A phenylalanine lies exposed on one helix of the target, a colicin D immunity protein domain-containing protein from Halobacteria. It belongs to a small hydrophobic patch ringed by acidic side chains, and a 70-residue helical minibinder is modelled across this site. All structures and outcomes here come from computation, and none has been measured in the laboratory.

Target sequence, possibly one domain of the protein: MNDKDIIQKYSKLIQRFIQNETTASEFSDEYLDEFIEEDGEFSEETYEILQNMFAEAEAYCENPELRGERDIGEAELRNVATETATKLEQRLKDTDC

Starting binder: QDELRYLLIRLAYRFARKNGVSPEMAERLVEVAEEVAEEAYEQFEEEGLPRRDQHKVLRPLSNRLKALVQ

Predicted starting complex, target first:
Amino acid sequence: MNDKDIIQKYSKLIQRFIQNETTASEFSDEYLDEFIEEDGEFSEETYEILQNMFAEAEAYCENPELRGERDIGEAELRNVATETATKLEQRLKDTDC
Amino acid sequence: QDELRYLLIRLAYRFARKNGVSPEMAERLVEVAEEVAEEAYEQFEEEGLPRRDQHKVLRPLSNRLKALVQ
């Protein structure tokens, strides 16, 4: 099922950031690039999770002087990434049956 | 309506920064982003794109930007 492979791919990318293997700037850039080039099919539930993470990664701005009202910093990005990883893990469990 | 256009313009600026392009090229990349957004809105008129269909314009945008800077 394409959904499982997609969930596993994005989960790995997010886990590297959570585990401090990538910086917030590296993670946001890698996530945006991966999602922009994604042409696979997702379930609606998986899409909503990945799209929300995409919106937050796009809103990440390292320099607080350049942040608009919709932009976020690293602490917020990490919170969303942790939430996203949890949701993807639940989706993966739901699809393994 | 304005959110897809804004997103595509921000992605075009991101692409311009990553590629170190001239200010003139950056303006051309933004123009392409605006064209992609307009084409998407024309396809769905004033109803707006379904959320999943809005995602599908990202790869065509990326391909057109890459073609301009190659």

The binder's L7, L11 and L58 cover the phenylalanine, target F54, and nearby target F35 and I36, while arginines and lysines reach the acidic rim. Each variant is made from the incumbent, the best design so far, and compared with it. Residues belong to the binder unless marked as the target's.

## Variant 1

The mutations are D to T at position 53, S to R at position 62 and L to Q at position 65, all in helix 3. Only S62 touches the target, through a hydrogen bond to its E37.

Predicted binding is stronger, and this variant becomes the incumbent. R62 forms a salt bridge with target D33 and lies against target I36. Arginine's long stem and charged tip plausibly suit this boundary between patch and rim, although its effect is not isolated.

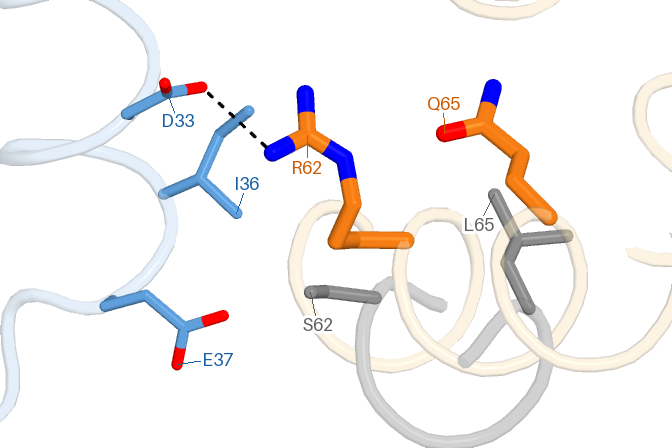
Positions 62 (S to R) and 65 (L to Q), with old side chains in gray, new ones in orange, and target D33, I36 and E37 in blue. In every panel, a dashed line is a polar contact in that particular model; a bond that most other predictions lack is treated as absent in the text.

## Variant 2

This variant combines I to V at position 9, R to I at position 52, R to K at position 59 and V to L at position 69. Loop residue R52 hydrogen-bonds to the backbone of target F42, rests against target F42 and Y47, and pairs with target E44. R59 engages target E37, while I9 and V69 make no lasting contact.

The modelled interface deteriorates. K59 finds target D39, but I52 loses touch with the target, the likeliest cost.

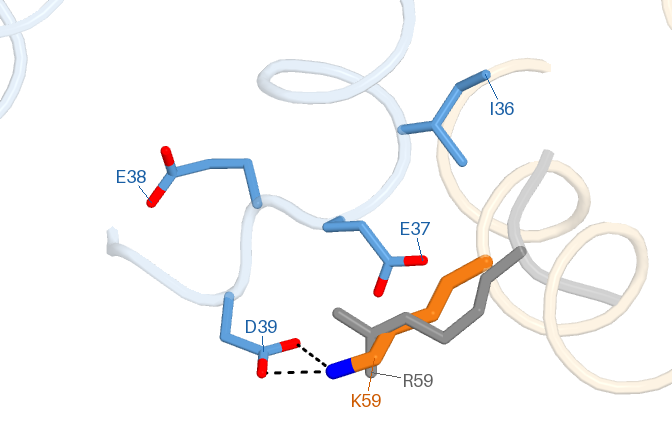
R to K at position 59, beside target E37 and D39.

## Variant 3

E to A at position 38 and R to S at position 51 accompany R to I at position 52 and R to K at position 59. The binder's E38 has no stable partner, R51 and R52 share target E44, and R59 holds target E37.

This design is expected to be a weaker binder. S51 grazes target Y47, I52 leans on it, and K59 pairs with target D39. Losing both salt bridges to target E44 probably outweighs these contacts.

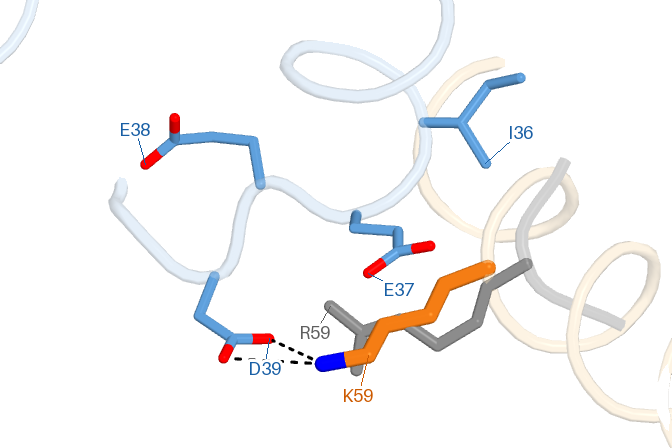
R to K at position 59, with target I36 through D39.

## Variant 4

The arginines facing target E44 and E37 now change without other mutations: R to S at position 51, R to I at position 52 and R to K at position 59.

Predicted binding is again weaker. S51 meets target Y47, I52 touches target F42 and Y47, and K59 reaches target D39. Contact with the aromatic residues apparently cannot replace the loop's charge and hydrogen bonding.

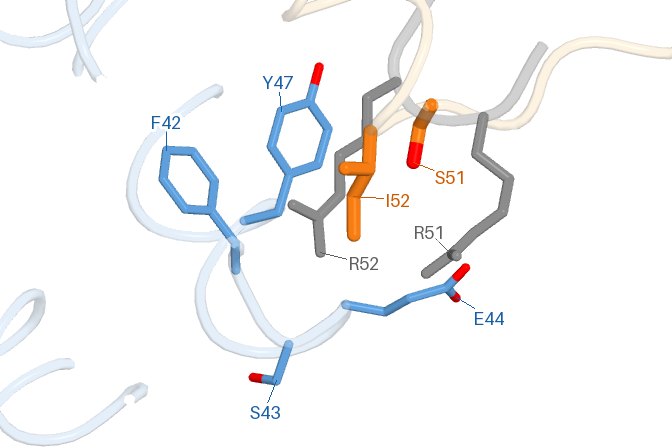
Positions 51 (R to S) and 52 (R to I), near target F42, E44 and Y47.

## Variant 5

Y to R at position 6 joins R to S at position 51 and R to I at position 52. Y6 only brushes target R70, whereas both arginines pair with target E44.

The combination is predicted to be deleterious. R6 finds no partner, and S51 and I52 contact target Y47. Because R59 is retained this time, suspicion falls on the loop.

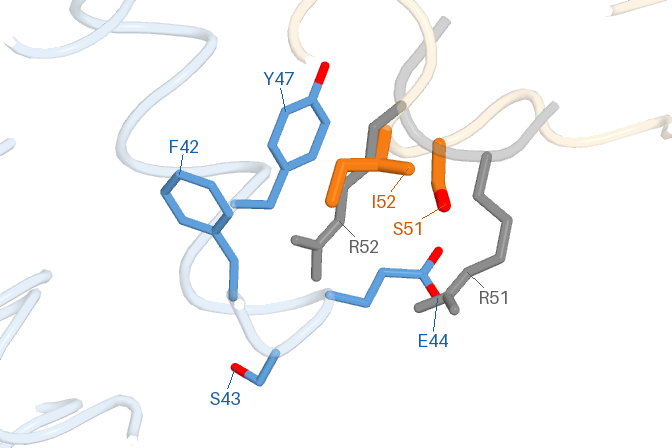
Positions 51 (R to S) and 52 (R to I), facing target F42, S43, E44 and Y47.

## Variant 6

The mutations are R to K at position 51, R to Y at position 52 and R to I at position 59, again replacing the partners of target E44 and E37.

The modelled interface deteriorates sharply. K51 pairs with target E48 instead, while Y52 and I59 make only glancing contacts. Keeping a positive charge at position 51 seems insufficient when the other two are removed.

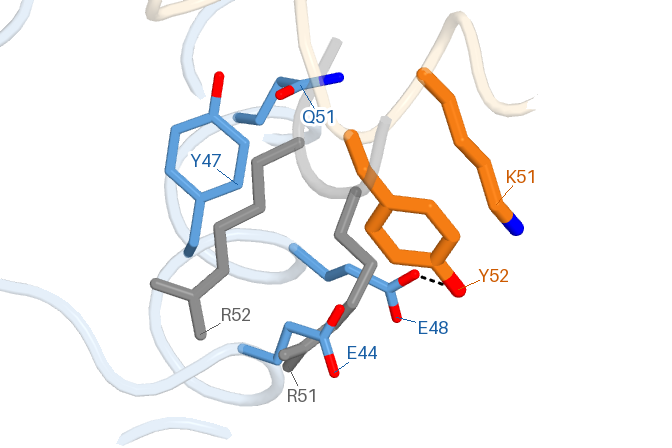
Positions 51 (R to K) and 52 (R to Y) near target E44, Y47 and E48, with the old binder superimposed on the new pose.

## Variant 7

Here Y to R at position 6 comes with E to A at position 38 and P to T at position 60. Of the old residues, only Y6 reaches the target, lightly touching its R70.

The variant is expected to be a stronger binder and becomes the incumbent. Its new side chains do not explain why: A38 and T60 have no partners, and R6 sits near the like charge of target R70. Elsewhere, R62 gains a salt bridge with target E37, and L11 shifts from target F54 and E58 to target I36. Removing a proline may let helix 3 settle better.

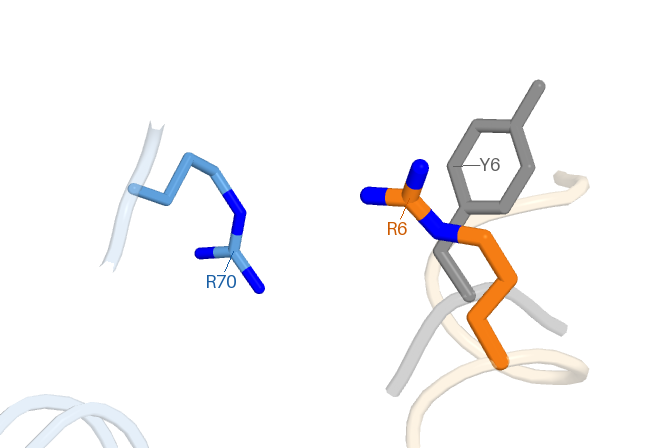
Y to R at position 6, beside target R70.

## Variant 8

The mutations are R to F at position 10, R to H at position 14, K to I at position 18 and R to A at position 59. In helix 1, R10 pairs with target E58 and D71, and R14 and K18 with target D29 and D33. R59 touches target D39.

Predicted binding is far weaker, and the binder can no longer be placed reliably. Stripping so much positive charge from a surface facing acids is the probable cause.

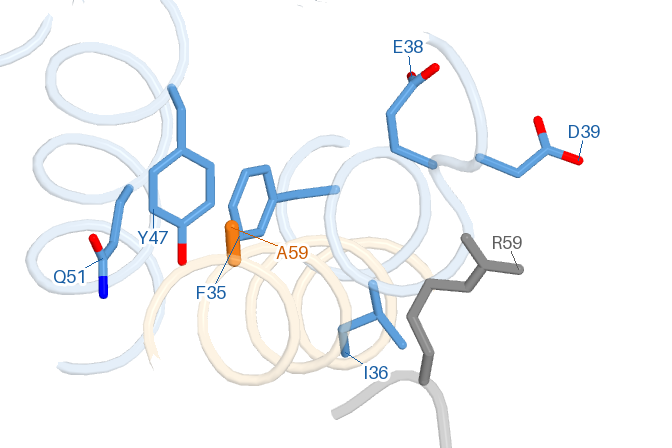
R to A at position 59 near target E38 and D39, with the variant superimposed on the earlier design's pose.

## Variant 9

This variant carries R to K at position 52, L to E at position 58 and R to W at position 62. R52 contacts target F42, E44 and Y47; L58 nestles among target F35, I36 and F54; and R62 bridges target D33 and E37.

The set is predicted to be strongly deleterious. No trustworthy binding geometry emerges, so new contacts cannot be assigned. Burying a carboxylate in the hydrophobic patch is a likely penalty, though either lost arginine may contribute.

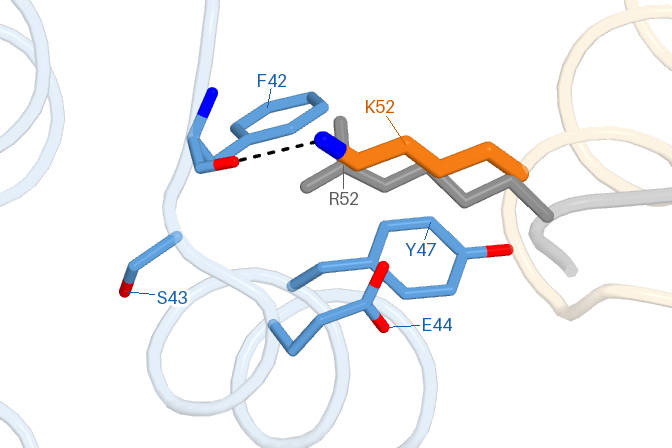
R to K at position 52, with target F42, E44 and Y47.

## Variant 10

The mutations are E to M at position 3, L to F at position 11 and R to P at position 59. E3 pairs with target R70, L11 touches target I36, and R59 lies against target D39.

A much weaker binder is expected. F11 reaches target I36, F54 and E58, but M3 has no partner and P59 only skims target I36. Proline may distort helix 3, since L58 also loses target F35 and K66 loses target E37.

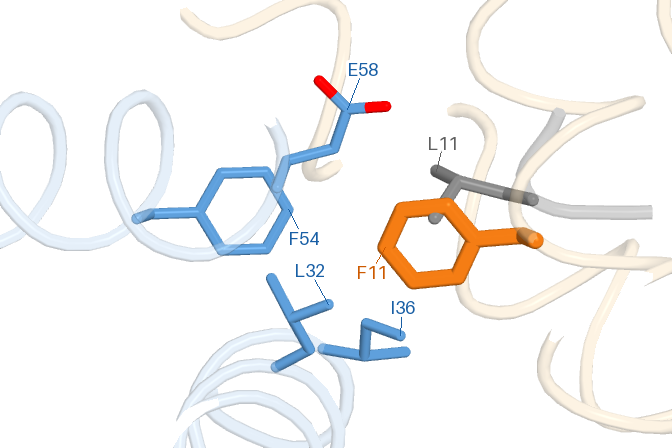
L to F at position 11, among target L32, I36, F54 and E58.

## Variant 11

Four charged residues change: E to A at position 3, R to Q at position 10, R to H at position 62 and K to A at position 66. Between them, the originals form salt bridges with target R70, E58, D71, D33 and E37.

Predicted binding is much weaker, and the binder's placement becomes uncertain. The salt bridges probably matter collectively, but their individual shares are unknown.

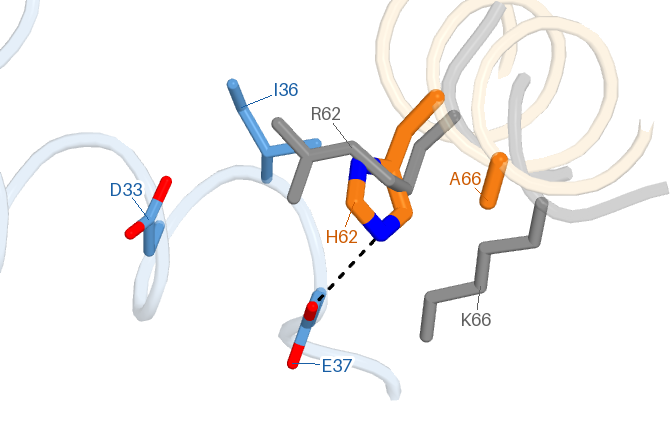
Positions 62 (R to H) and 66 (K to A), with target D33, I36 and E37.

## Variant 12

E to L at position 3, R to M at position 10 and R to Y at position 51 come together. E3 pairs with target R70, R10 with target E58 and D71, and R51 with target E44.

The modelled interface deteriorates greatly. L3 brushes target R70, M10 touches target E58, and Y51 meets target E44 and Y47, while R52 loses its hold on that pair. Uncharged contacts seem poor substitutes for ion pairs here, and tyrosine may displace its neighbor.

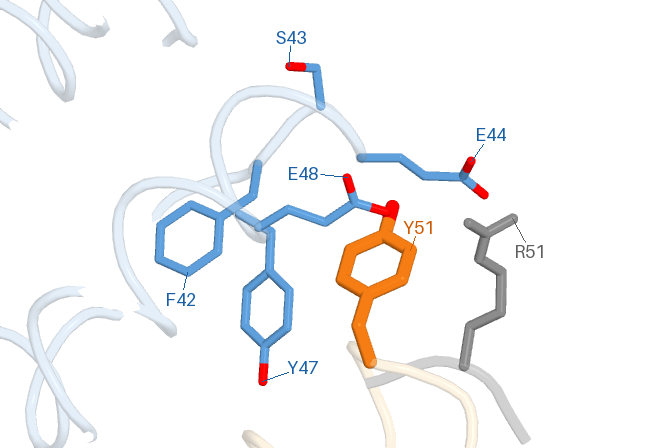
R to Y at position 51, near target E44, Y47 and E48.

## Variant 13

The mutations are R to D at position 6, Q to R at position 54, L to D at position 58 and R to K at position 59. R6 lies near target R70, Q54 grazes target Q51 and F54, L58 covers the hydrophobic patch, and R59 touches target D39.

Together they are predicted to be highly deleterious. D6 skims target R70, R54 meets target Q51, and K59 pairs with target D39. D58 keeps target F54 but loses target F35 and I36. As in variant 9, an acid at position 58 is the leading suspect.

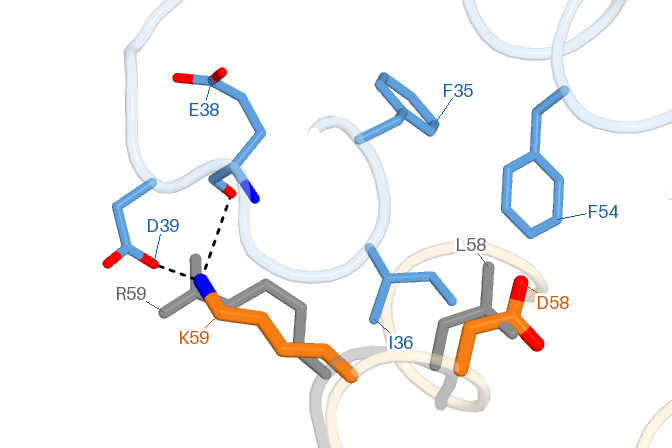
Positions 58 (L to D) and 59 (R to K), with target F35, I36, D39 and F54.

## Variant 14

This variant has P to E at position 23, E to A at position 31, L to P at position 49 and L to V at position 68. None of the old residues consistently touches the target.

The modelled interface improves, and all four mutations pass into the incumbent. Contacts offer no explanation, as the new residues also stay off the target. Helix 2 may benefit from losing a proline and gaining an alanine.

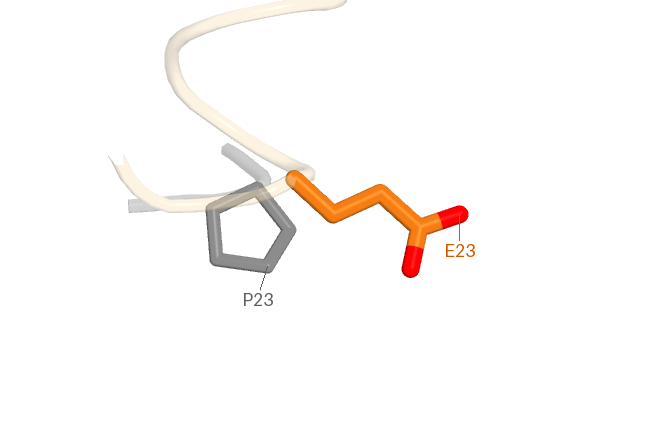
P to E at position 23, with no target residue near enough to draw.

## Variant 15

Q to S at position 1 and M to T at position 25 accompany R to K at position 59. Only R59 is at the interface, touching target E37 and pairing with target D39.

The combination is predicted to be neutral, so the incumbent stays. K59 keeps the salt bridge and hydrogen-bonds to the backbone of target E38, suggesting that either basic residue serves.

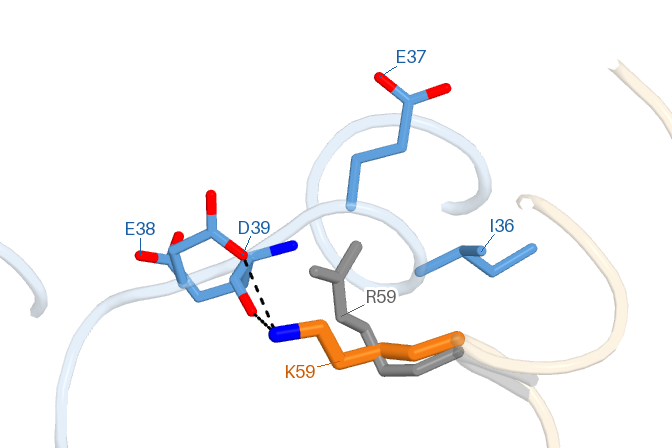
R to K at position 59, beside target E38 and D39.

## Variant 16

Q to S at position 1 and R to K at position 59 now come with V to L at position 69. Again only R59 has partners, target E37 and D39.

Predicted binding is essentially unchanged, and the mutations are not kept. K59 behaves as in variant 15. Its apparent tolerance suggests that the losses in variants 2 to 4 arise mainly in the loop.

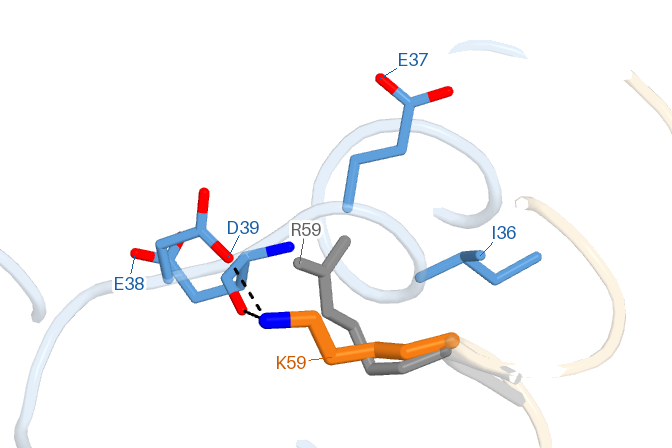
R to K at position 59, facing target I36 through D39.

## Variant 17

The mutations are R to N at position 6, R to A at position 10 and R to F at position 52. R6 grazes target D71, and R10 pairs with target E58 and D71. R52 bonds to the backbone of target F42 and S43 and contacts target E44 and Y47.

This design is expected to be a far weaker binder. N6 has no partner, and A10 scarcely reaches target E58. F52 touches the same residues as R52, but without hydrogen bonds or a salt bridge. Lost polar interactions at positions 10 and 52 probably account for the decline.

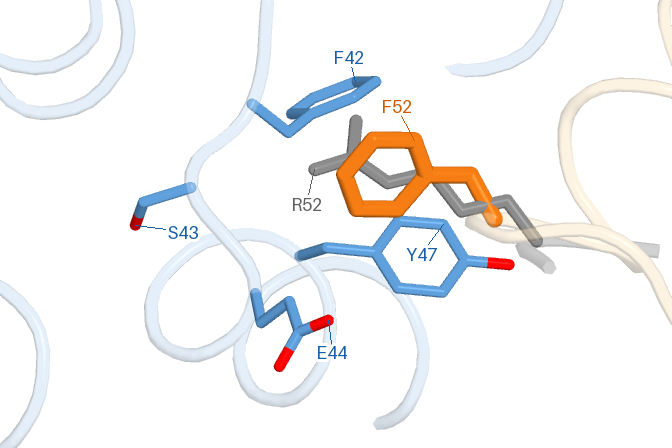
R to F at position 52, with target F42, S43, E44 and Y47.

## The resulting design

The best design is variant 14, which also carries the mutations of variants 1 and 7. Its predicted binding is far stronger than that of the starting design.

Final binder: QDELRRLLIRLAYRFARKNGVSEEMAERLVAVAEEVAAEAYEQFEEEGPPRRTQHKVLRTLRNRQKAVVQ

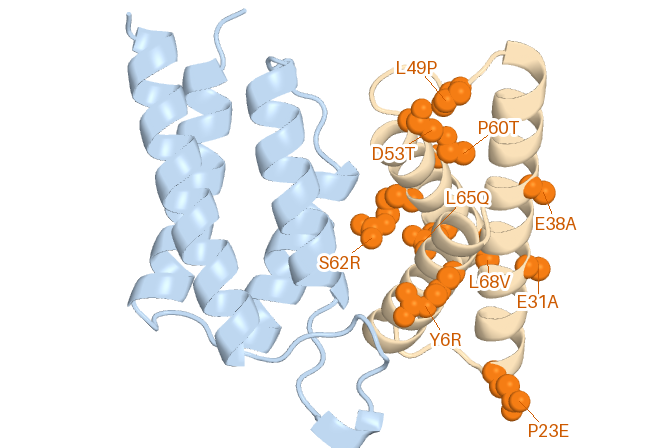
The final complex, with the target in pale blue, the binder in pale orange and side chains that differ from the start as orange spheres.

The predictions favor a hydrophobic center within a largely positive rim. At the center, L7, L11 and L58 cover target F35, I36 and F54, and H55 lies against target F35 and Y47. Around them, long basic side chains meet the target's acids: R10 at target E58 and D71, R14 and K18 around target D29 and D33, R62 at target D33 and E37, and K66 at target E37. E3 supplies the opposite charge for target R70. In the loop, arginines appear preferred at positions 51 and 52, with R52 combining charge, backbone hydrogen bonds and aromatic contact. Position 59 accepts arginine or lysine.

Because the mutations come in groups, rules for single positions remain inferences. Replacing helical prolines away from the interface may help. The predictions argue against an acid at position 58, a proline at position 59, and the exchange of rim salt bridges for uncharged contacts.